Client: The site on this DUF1330 domain-containing protein from a Gammaproteobacteria bacterium puts greasy side chains beside charged ones. How does an antibody Fv cover the first while giving the second partners to replace their water?

Target: MSAYIICDVQVKDRDYLQQYLDLSVHTLKPYGGQFLAQAGDLEIIEGDWKPGVLVIAEFPSMGKARAWYESVEYSKALKVKPLALSRNMILVDGVHRHQPP

Starting Fv: VH: EVQLVESGGGLVQPGGSLRLSCAASGFIDNFYVMSWVRQAPGKGLEWVSVIWPFGEIDYADSVKGRFTISRHNSKNTLYLQMNSLRAEDTAVYYCARLQKEIFVWGQGTTVTVSS VL: DIVMTQSPSFLSASVGDRVTITCRASQGISNKFAWYQQKPGKAPKLLIYAASKLQSGVPSRFSGSGSGTEFTLTISSLQPEDFATYYCQQQSLSSPFTFGQGTKLEIK

This is the structural model for those sequences.
């Protein structure tokens, strides 16, 4: 079962952003996290949403994603985050894959 | 630790085009700062282009509108497309990546723009 | 752009001398700063990063100091292999990375 962290990010300061990235990126893997999109090129197909950049990460479950966000390791990055960026961040449950009985 | 290898340099006439490639031995993603830096014969080091974390791009005024930096993460490759080349673009071109306060540099590739 | 003003542009010194090269940034850059050595026909070689940290494999006679706007490279006892051109570079992520114009060091 997969869960997704989706972030719409606005960069405030590149020096603090680099510190945030150095502290944060490696913290996902121990919780089974992996990036699906890392500020890739955006094309607006329709609507008025003007995202900054999008980062999407996949985790094995809602519980794993929440454990990562609350982890001691990630908490170090969260102290720098307000200086580096602002974001809207959501955690969404994914579609269950078929599991035969 | 990461190694960068530039290629694509050569002799080209004014007004011509070249595409430089920078192959990385390690993983490239949109979270690294990547840059092209050049050095004309007998001159100092001059930044050419920067791609910032999350993909924002800057160009030096002398190349803006003529050069395009791009990053292809699946190929672990940074590119510099150089159009409308001029004699003053003659230089050794270096690829560089900033990681943990250190720029890692490639060996350079030579571009010569001459009739 | 942040302007990096390096001095002197040219320096001649004897083996064993203490040599100092300075670099001034047009605005504060904290410790986002590096020193490079370049020999003819070679790519620049990193000496000092984060203003004062010695890169692995660089002789201990090289040292860096400074923060903010003023930075100094010191060679405590000049050796024959130190003949080269030295460049400073600011690495503030607030603007593209600029270099000083270089200091050519010749050994008498």
């Amino acid at each position: 079962m997969s869960a997704y962290i989706i972030c719409d990010v606005q960069v405030k300061d590149r020096d603090y952003l680099q510190q945030y990235l150095d502290l944060s990126v490696h913290t996902l893997k121990p919780y089974g996290g992996q990036f699906l999109a890392q500020a890739g090129d955006l094309e607006i197909i329709e609507g008025d949403w003007k995202p900054g950049v999008l980062v999407i990460a996949e985790f094995p479950s809602m519980g794993k994603a929440r454990a990562w966000y609350e982890s001691v390791e990630y908490s170090k990055a969260l102290k720098v985050k307000p200086l580096a960026l602002s974001r809207n961040m959501i955690l969404v449950d994914g579609v269950h894959r078929h599991q035969p009985p | 630790e990461v190694q960068l290898v530039e290629s694509g340099g050569g002799l080209v006439q004014p007004g011509g085009s070249l595409r430089l490639s920078c192959a990385a031995s390690g993983f490239i993603d949109n979270f690294y700062v990547m840059s092209w830096v050049r050095q004309a014969p007998g001159k100092g080091l001059e930044w050419v282009s920067v791609i910032w974390p999350f993909g924002e791009i800057d160009y030096a005024d002398s190349v803006k509108g003529r050069f395009t930096i791009s990053r292809h993460n699946s190929k672990n490759t940074l590119y510099l497309q150089m159009n409308s080349l001029r004699a003053e673009d003659t230089a050794v071109y270096y690829c560089a990546r900033l990681q943990k306060e250190i720029f890692v540099w490639g060996q350079g590739t030579t571009v010569t723009v001459s009739s | 752009d942040i302007v990096m003003t390096q001095s002197p542009s040219f320096l001649s010194a004897s083996v064993g001398d203490r040599v100092t090269i300075t670099c001034r940034a047009s605005q504060g850059i904290s410790n986002k700063f590096a020193w490079y050595q370049q020999k003819p026909g070679k790519a620049p070689k990193l000496l000092i990063y984060a203003a004062s940290k010695l890169q692995s494999g660089v002789p201990s006679r090289f040292s860096g100091s400074g923060s903010g706007t003023e930075f100094t490279l010191t060679i405590s006892s000049l050796q024959p292999e130190d003949f080269a051109t030295y460049y400073c570079q600011q690495q503030s992520l607030s603007s593209p990375f600029t270099f000083g114009q270089g200091t050519k060091l010749e050994i008498k």

Consultant: We can weigh each change against the parent, the best design so far. All structures and binding verdicts here are computed, with no experiment behind them. Numbering runs sequentially along each chain, and residues without VH or VL are the target's.

Client: The first trial is VH Asp29Glu + Phe31Trp + Phe54Ile. VH Asp29 touches Gln38; VH Phe31 covers Leu21, Val25, Phe35 and Gln38; VH Phe54 sits among Val9, Val11, Leu17, Ala39, Val53 and Val55.

Consultant: Predicted binding is reduced. No reliable pose emerges, so I can only suspect that the reshaped hydrophobic side chains fit less well.

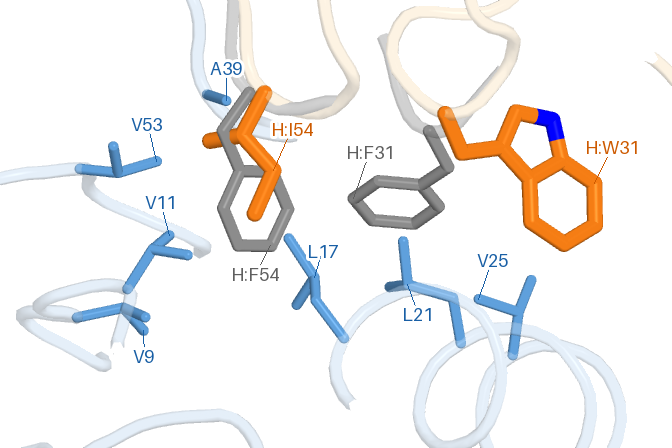
VH Phe54Ile and Phe31Trp near Val11, Leu17, Leu21 and Val25, with old side chains gray, new ones orange and target residues blue. Throughout, dashed lines are the polar contacts of just the one model drawn; the text follows the consensus of the predictions, so the two can differ.

Client: What about VH Phe54Ser + Asp58Asn with VL Lys32Trp? Besides that ring, this replaces a salt bridge to Arg14 and a lysine grazing Asp15.

Consultant: A large predicted loss, again without a trustworthy pose. Giving up both a hydrophobic anchor and a charge pair is a plausible cause.

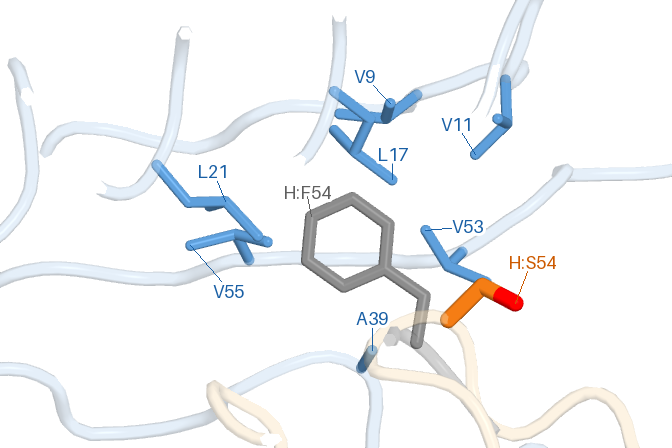
VH Phe54Ser, laid onto the parent's pose, among Val9, Val11, Leu17 and Val53.

Client: And VH Ile28Leu + Pro53Ala? The isoleucine has no stable contact, while the proline rests on Leu17 and Leu21.

Consultant: Predicted binding is improved, making this the parent. VH Leu28 stays off the target and VH Ala53 only brushes those leucines, so contacts don't explain the gain.

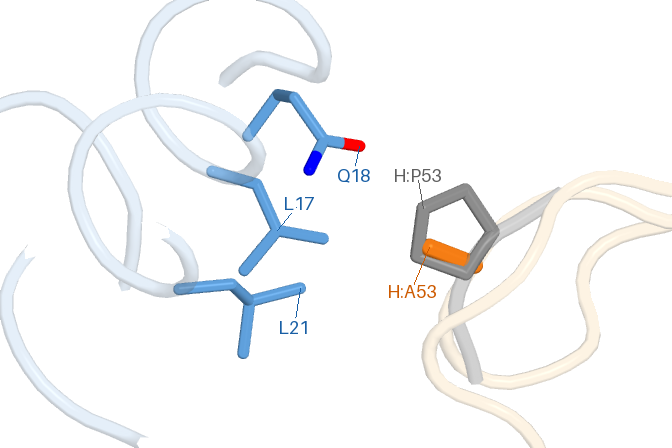
VH Pro53Ala beside Leu17, Gln18 and Leu21.

Client: VL Ser94Asn replaces a serine that just reaches Arg14 and Asp15.

Consultant: It outperforms in silico and is carried forward. VL Asn94 hydrogen-bonds to Asp13, Asp15 and the Arg14 backbone, while VL Ser92 and the VL Leu93 backbone gain bonds to Asp15. The longer amide, both donor and acceptor, seems to organize this polar patch.

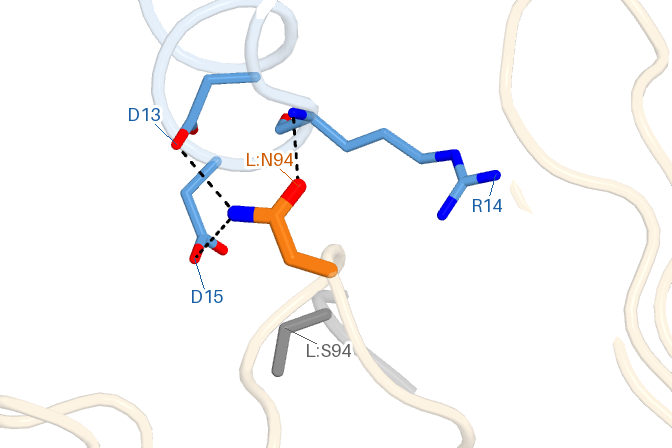
VL Ser94Asn beside Asp13, Arg14 and Asp15.

Client: Take VH Phe54Pro with VL Leu93Tyr. The ring fills its hydrophobic pocket; the leucine lies against Arg14, Asp15 and Gln18.

Consultant: The pair is predicted to bind far worse. VL Tyr93 preserves the leucine's contacts, but VH Pro54 reaches only Ala39 and Val53, pointing to an underfilled pocket.

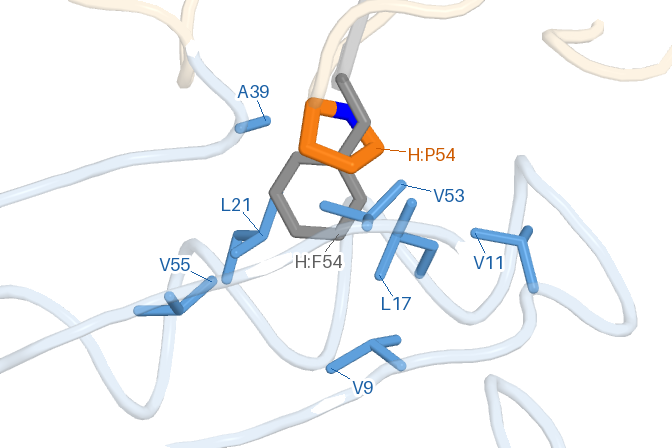
VH Phe54Pro among Val11, Leu17, Ala39 and Val53.

Client: How about VH Phe31His alone, at the ring covering Leu21, Val25, Phe35 and Gln38?

Consultant: That is predicted to weaken binding. Histidine keeps only Leu21, and VH Phe54 loses Val11. A smaller, polar ring probably suits this greasy surface poorly.

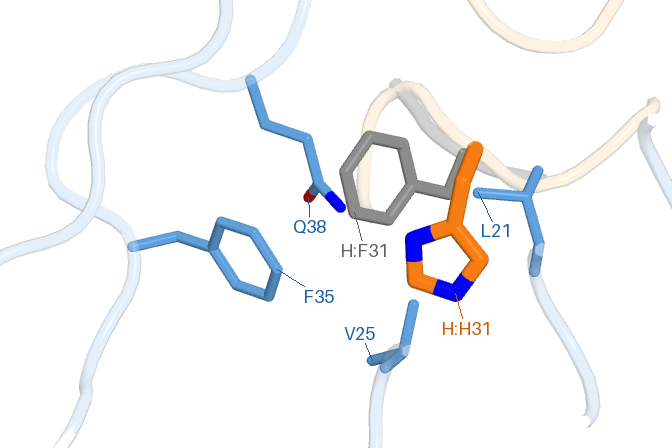
VH Phe31His against Leu21, Val25, Phe35 and Gln38.

Client: Consider VH Glu56Asp + Leu98Thr with VL Asn94Ser. The glutamate pairs with Arg14, the leucine touches Gln18, and the asparagine bonds along Asp13 to Asp15.

Consultant: It underperforms in silico. VH Asp56 hardly reaches Arg14, VH Thr98 leaves Gln18, and VL Ser94 forfeits the hydrogen bonds. Undoing the asparagine likely accounts for some of it.

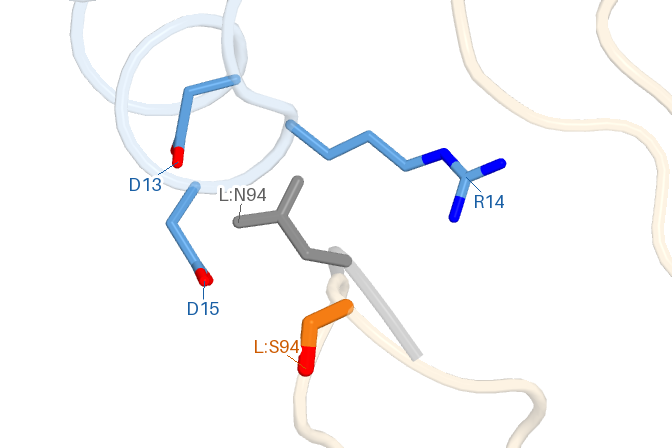
VL Asn94Ser near Asp13, Arg14 and Asp15.

Client: Then VH Asn30Gly + Trp52Tyr + Glu56Asp? The asparagine bonds to the Gln38 backbone; the tryptophan and glutamate both hold Arg14.

Consultant: A predicted gain, and the new parent. VH Gly30 gives up that bond, VH Tyr52 lies against Arg14, and VH Asp56 now both packs and salt-bridges there. Tyrosine may let the shorter acid settle in, though no change can be credited separately.

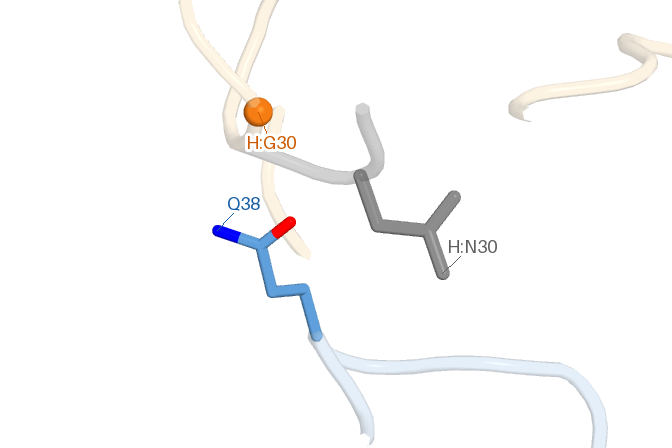
VH Asn30Gly near Gln38, with the old binder laid onto the new pose.

Client: What of VH Val33Phe + Tyr52Phe? The valine skims Gln18, and the tyrosine leans on Arg14.

Consultant: Predicted binding is sharply reduced. VH Phe33 finds no steady partner; VH Phe52 still meets Arg14, but VH Asp56 stops packing there. Either added bulk or the missing hydroxyl could be responsible.

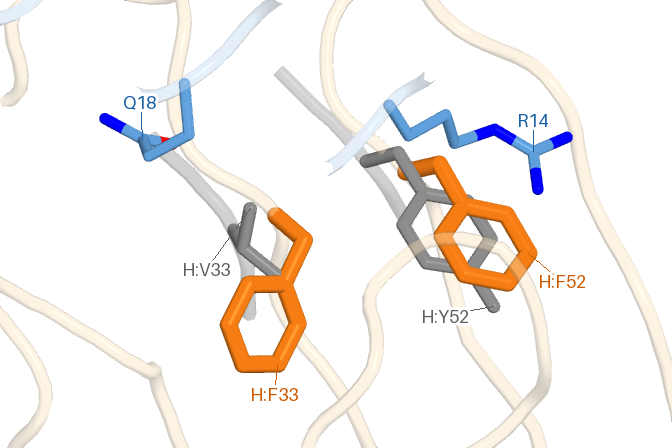
VH Tyr52Phe and Val33Phe with Arg14 and Gln18.

Client: VL Asn94His replaces the amide bonded to Asp13, Asp15 and the Arg14 backbone.

Consultant: It is predicted to bind worse. Histidine holds only Asp13, so its ring apparently cannot reproduce the amide's bonding geometry.

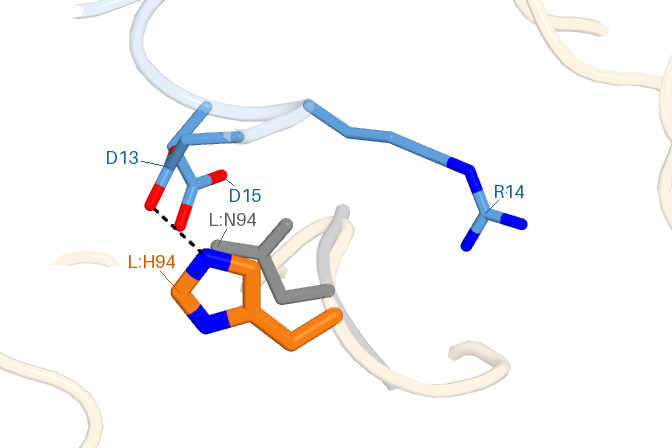
VL Asn94His beside Asp13, Arg14 and Asp15.

Client: And VH Tyr52Val with VL Ser92Asp, changing the ring on Arg14 and the hydroxyl bonded to Asp15?

Consultant: Together they bring a large predicted loss. Valine still touches Arg14, but VL Asp92 puts negative charge beside Asp15. Repulsion probably compounds the loss of a flat face against the arginine.

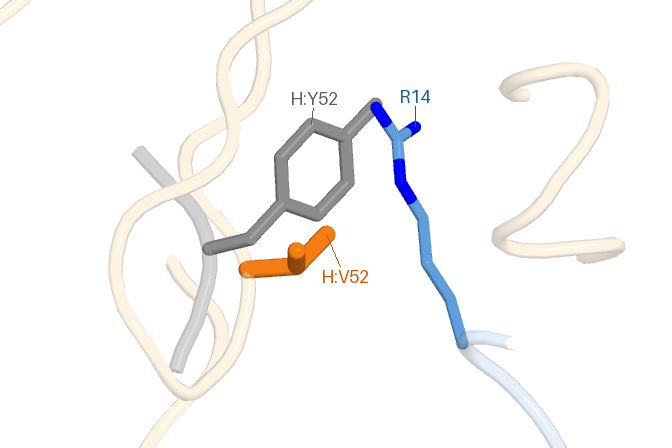
VH Tyr52Val next to Arg14.

Client: Now VH Phe31Asp with VL Ser92Asn + Leu93Ile. The ring's patch currently includes Val55; the serine bonds to Asp15, and the leucine's backbone to Arg14 and Asp15.

Consultant: This underperforms badly in silico, with no dependable pose. Placing a charge on a hydrophobic patch is my main suspect.

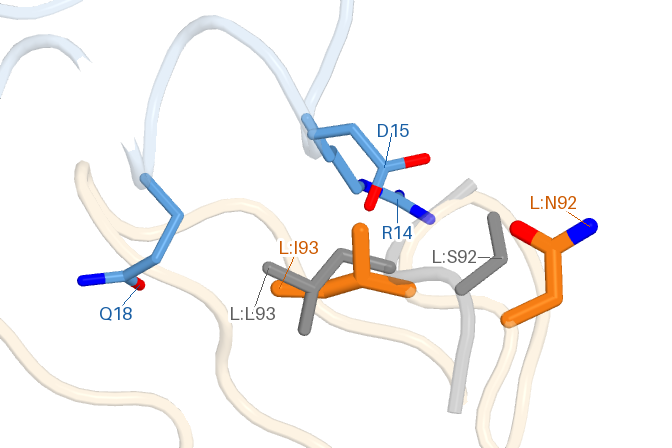
VL Leu93Ile and Ser92Asn near Arg14, Asp15 and Gln18.

Client: What happens with VH Phe31Ile + Phe54Tyr and VL Ser92Trp, replacing both hydrophobic anchors and the serine bonded to Asp15?

Consultant: Predicted binding is reduced. VH Tyr54 keeps the pocket contacts, but VH Ile31 retains just Leu21 and Gln38, and VL Trp92 makes no hydrogen bond. Those lost contacts likely contribute.

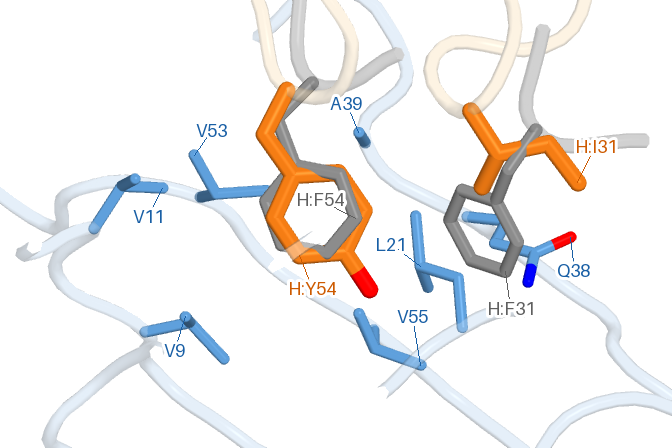
VH Phe54Tyr and Phe31Ile near Val9, Val11, Leu21 and Gln38.

Client: Suppose VL Ser92His alone replaces that Asp15 partner.

Consultant: It is predicted to weaken binding greatly. Histidine still bonds to Asp15, and although VH Asp56 loses its packing on Arg14, the contacts don't explain so large a drop.

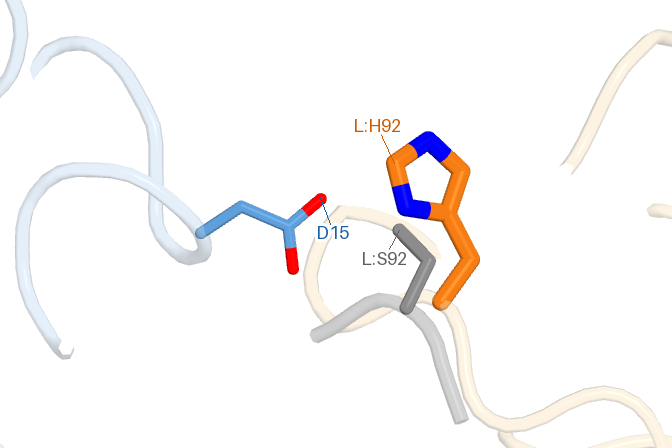
VL Ser92His beside Asp15.

Client: VH Tyr52Gly + Asp56Asn changes the ring and the acid that hold Arg14.

Consultant: The result is a predicted loss. Glycine makes no contact, asparagine offers a hydrogen bond in place of the salt bridge, and VL Leu93 loses its backbone bond to Arg14. The arginine seems less well held.

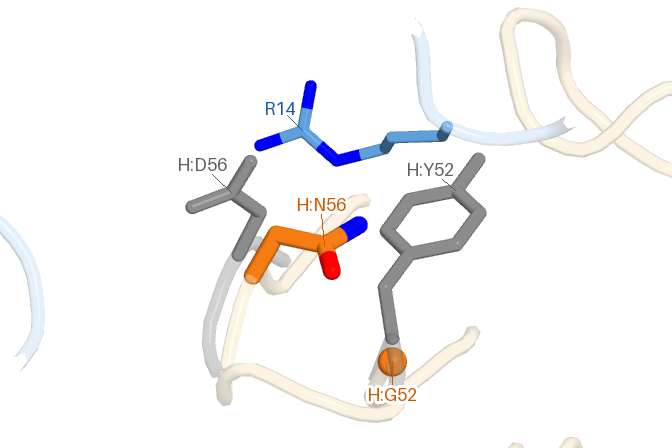
VH Asp56Asn and Tyr52Gly around Arg14.

Client: How does VH Phe54Tyr with VL Leu93Trp + Asn94Leu fare? That covers the pocket ring and the VL pair bonded along Asp13 to Asp15.

Consultant: It is predicted to bind much worse. Tyrosine still occupies the pocket, but VL Trp93 loses the backbone bonds, VL Leu94 disengages, and VL Ser92 releases Asp15. The dismantled polar network is the likeliest cause.

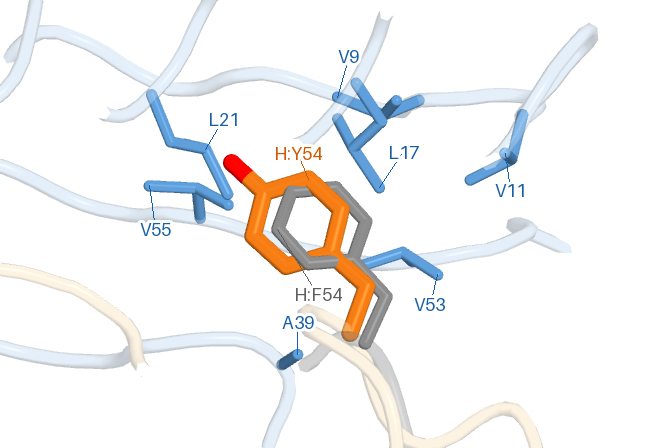
VH Phe54Tyr among Val9, Val11, Leu17 and Val55.

Client: And VH Phe103Tyr with VL Ser92Asp? The phenylalanine has no steady target contact; the serine bonds to Asp15.

Consultant: Predicted binding is reduced. VH Tyr103 also stays clear of the target, so suspicion falls on VL Asp92 facing a like charge.

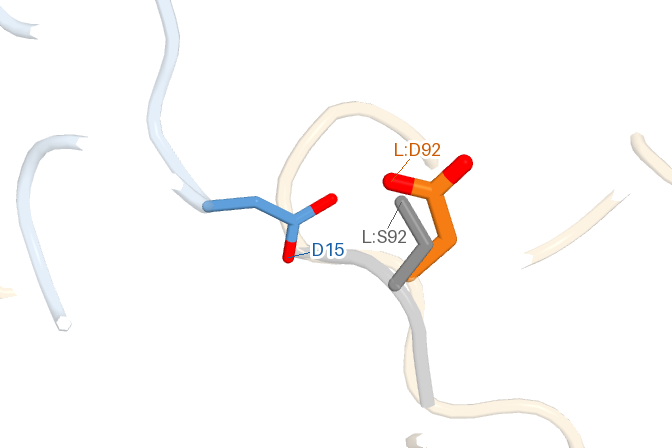
VL Ser92Asp next to Asp15.

Client: What about VH Phe31Thr + Tyr52Gln, replacing the rings on the Leu21 patch and on Arg14?

Consultant: A large predicted loss. Glutamine still meets Arg14, but threonine keeps only Gln38, and VH Phe54 slips from Val9 and Val11. The two phenylalanines may help seat each other.

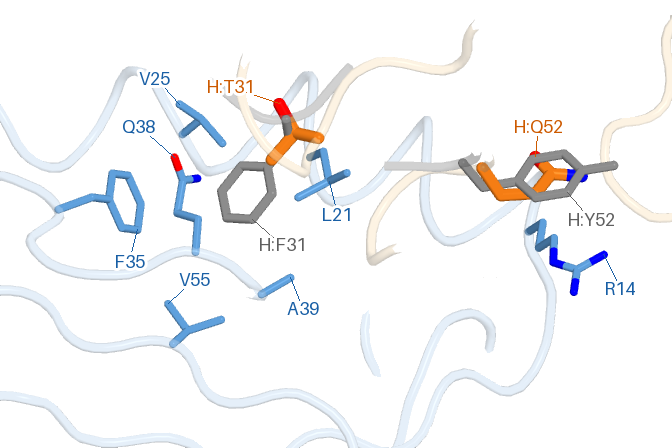
VH Phe31Thr and Tyr52Gln with Arg14, Leu21, Phe35 and Gln38.

Client: Which design comes out best, and what does this target want?

Consultant: The best carries VH Ile28Leu + Asn30Gly + Trp52Tyr + Pro53Ala + Glu56Asp and VL Ser94Asn. Its modelled interface is confident, and it is predicted to bind far better than the start.

Final Fv: VH: EVQLVESGGGLVQPGGSLRLSCAASGFLDGFYVMSWVRQAPGKGLEWVSVIYAFGDIDYADSVKGRFTISRHNSKNTLYLQMNSLRAEDTAVYYCARLQKEIFVWGQGTTVTVSS VL: DIVMTQSPSFLSASVGDRVTITCRASQGISNKFAWYQQKPGKAPKLLIYAASKLQSGVPSRFSGSGSGTEFTLTISSLQPEDFATYYCQQQSLNSPFTFGQGTKLEIK

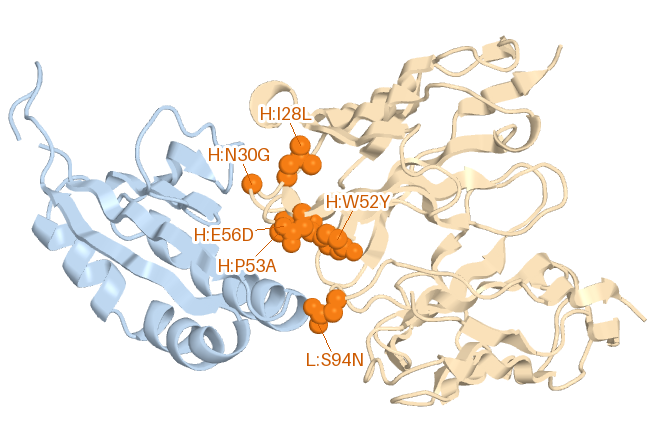
The final complex, with the target pale blue, the binder pale orange and the changed side chains as orange spheres.

Consultant: The predictions favor phenylalanine at VH 31, over Leu21, Val25 and Phe35, and at VH 54, in the pocket around Val9, Val11 and Leu17. For Arg14 they favor tyrosine at VH 52 with aspartate at VH 56, though those are only seen to gain as part of a group. Along Asp13 to Asp15 they favor serine at VL 92, leucine with its backbone bonds at VL 93, and asparagine at VL 94, the clearest single gain.

They disfavor small or polar replacements for the phenylalanines, stripping the ring and charge from beside Arg14, acid or bulk at VL 92, and anything at VL 94 that sacrifices the amide's hydrogen bonds.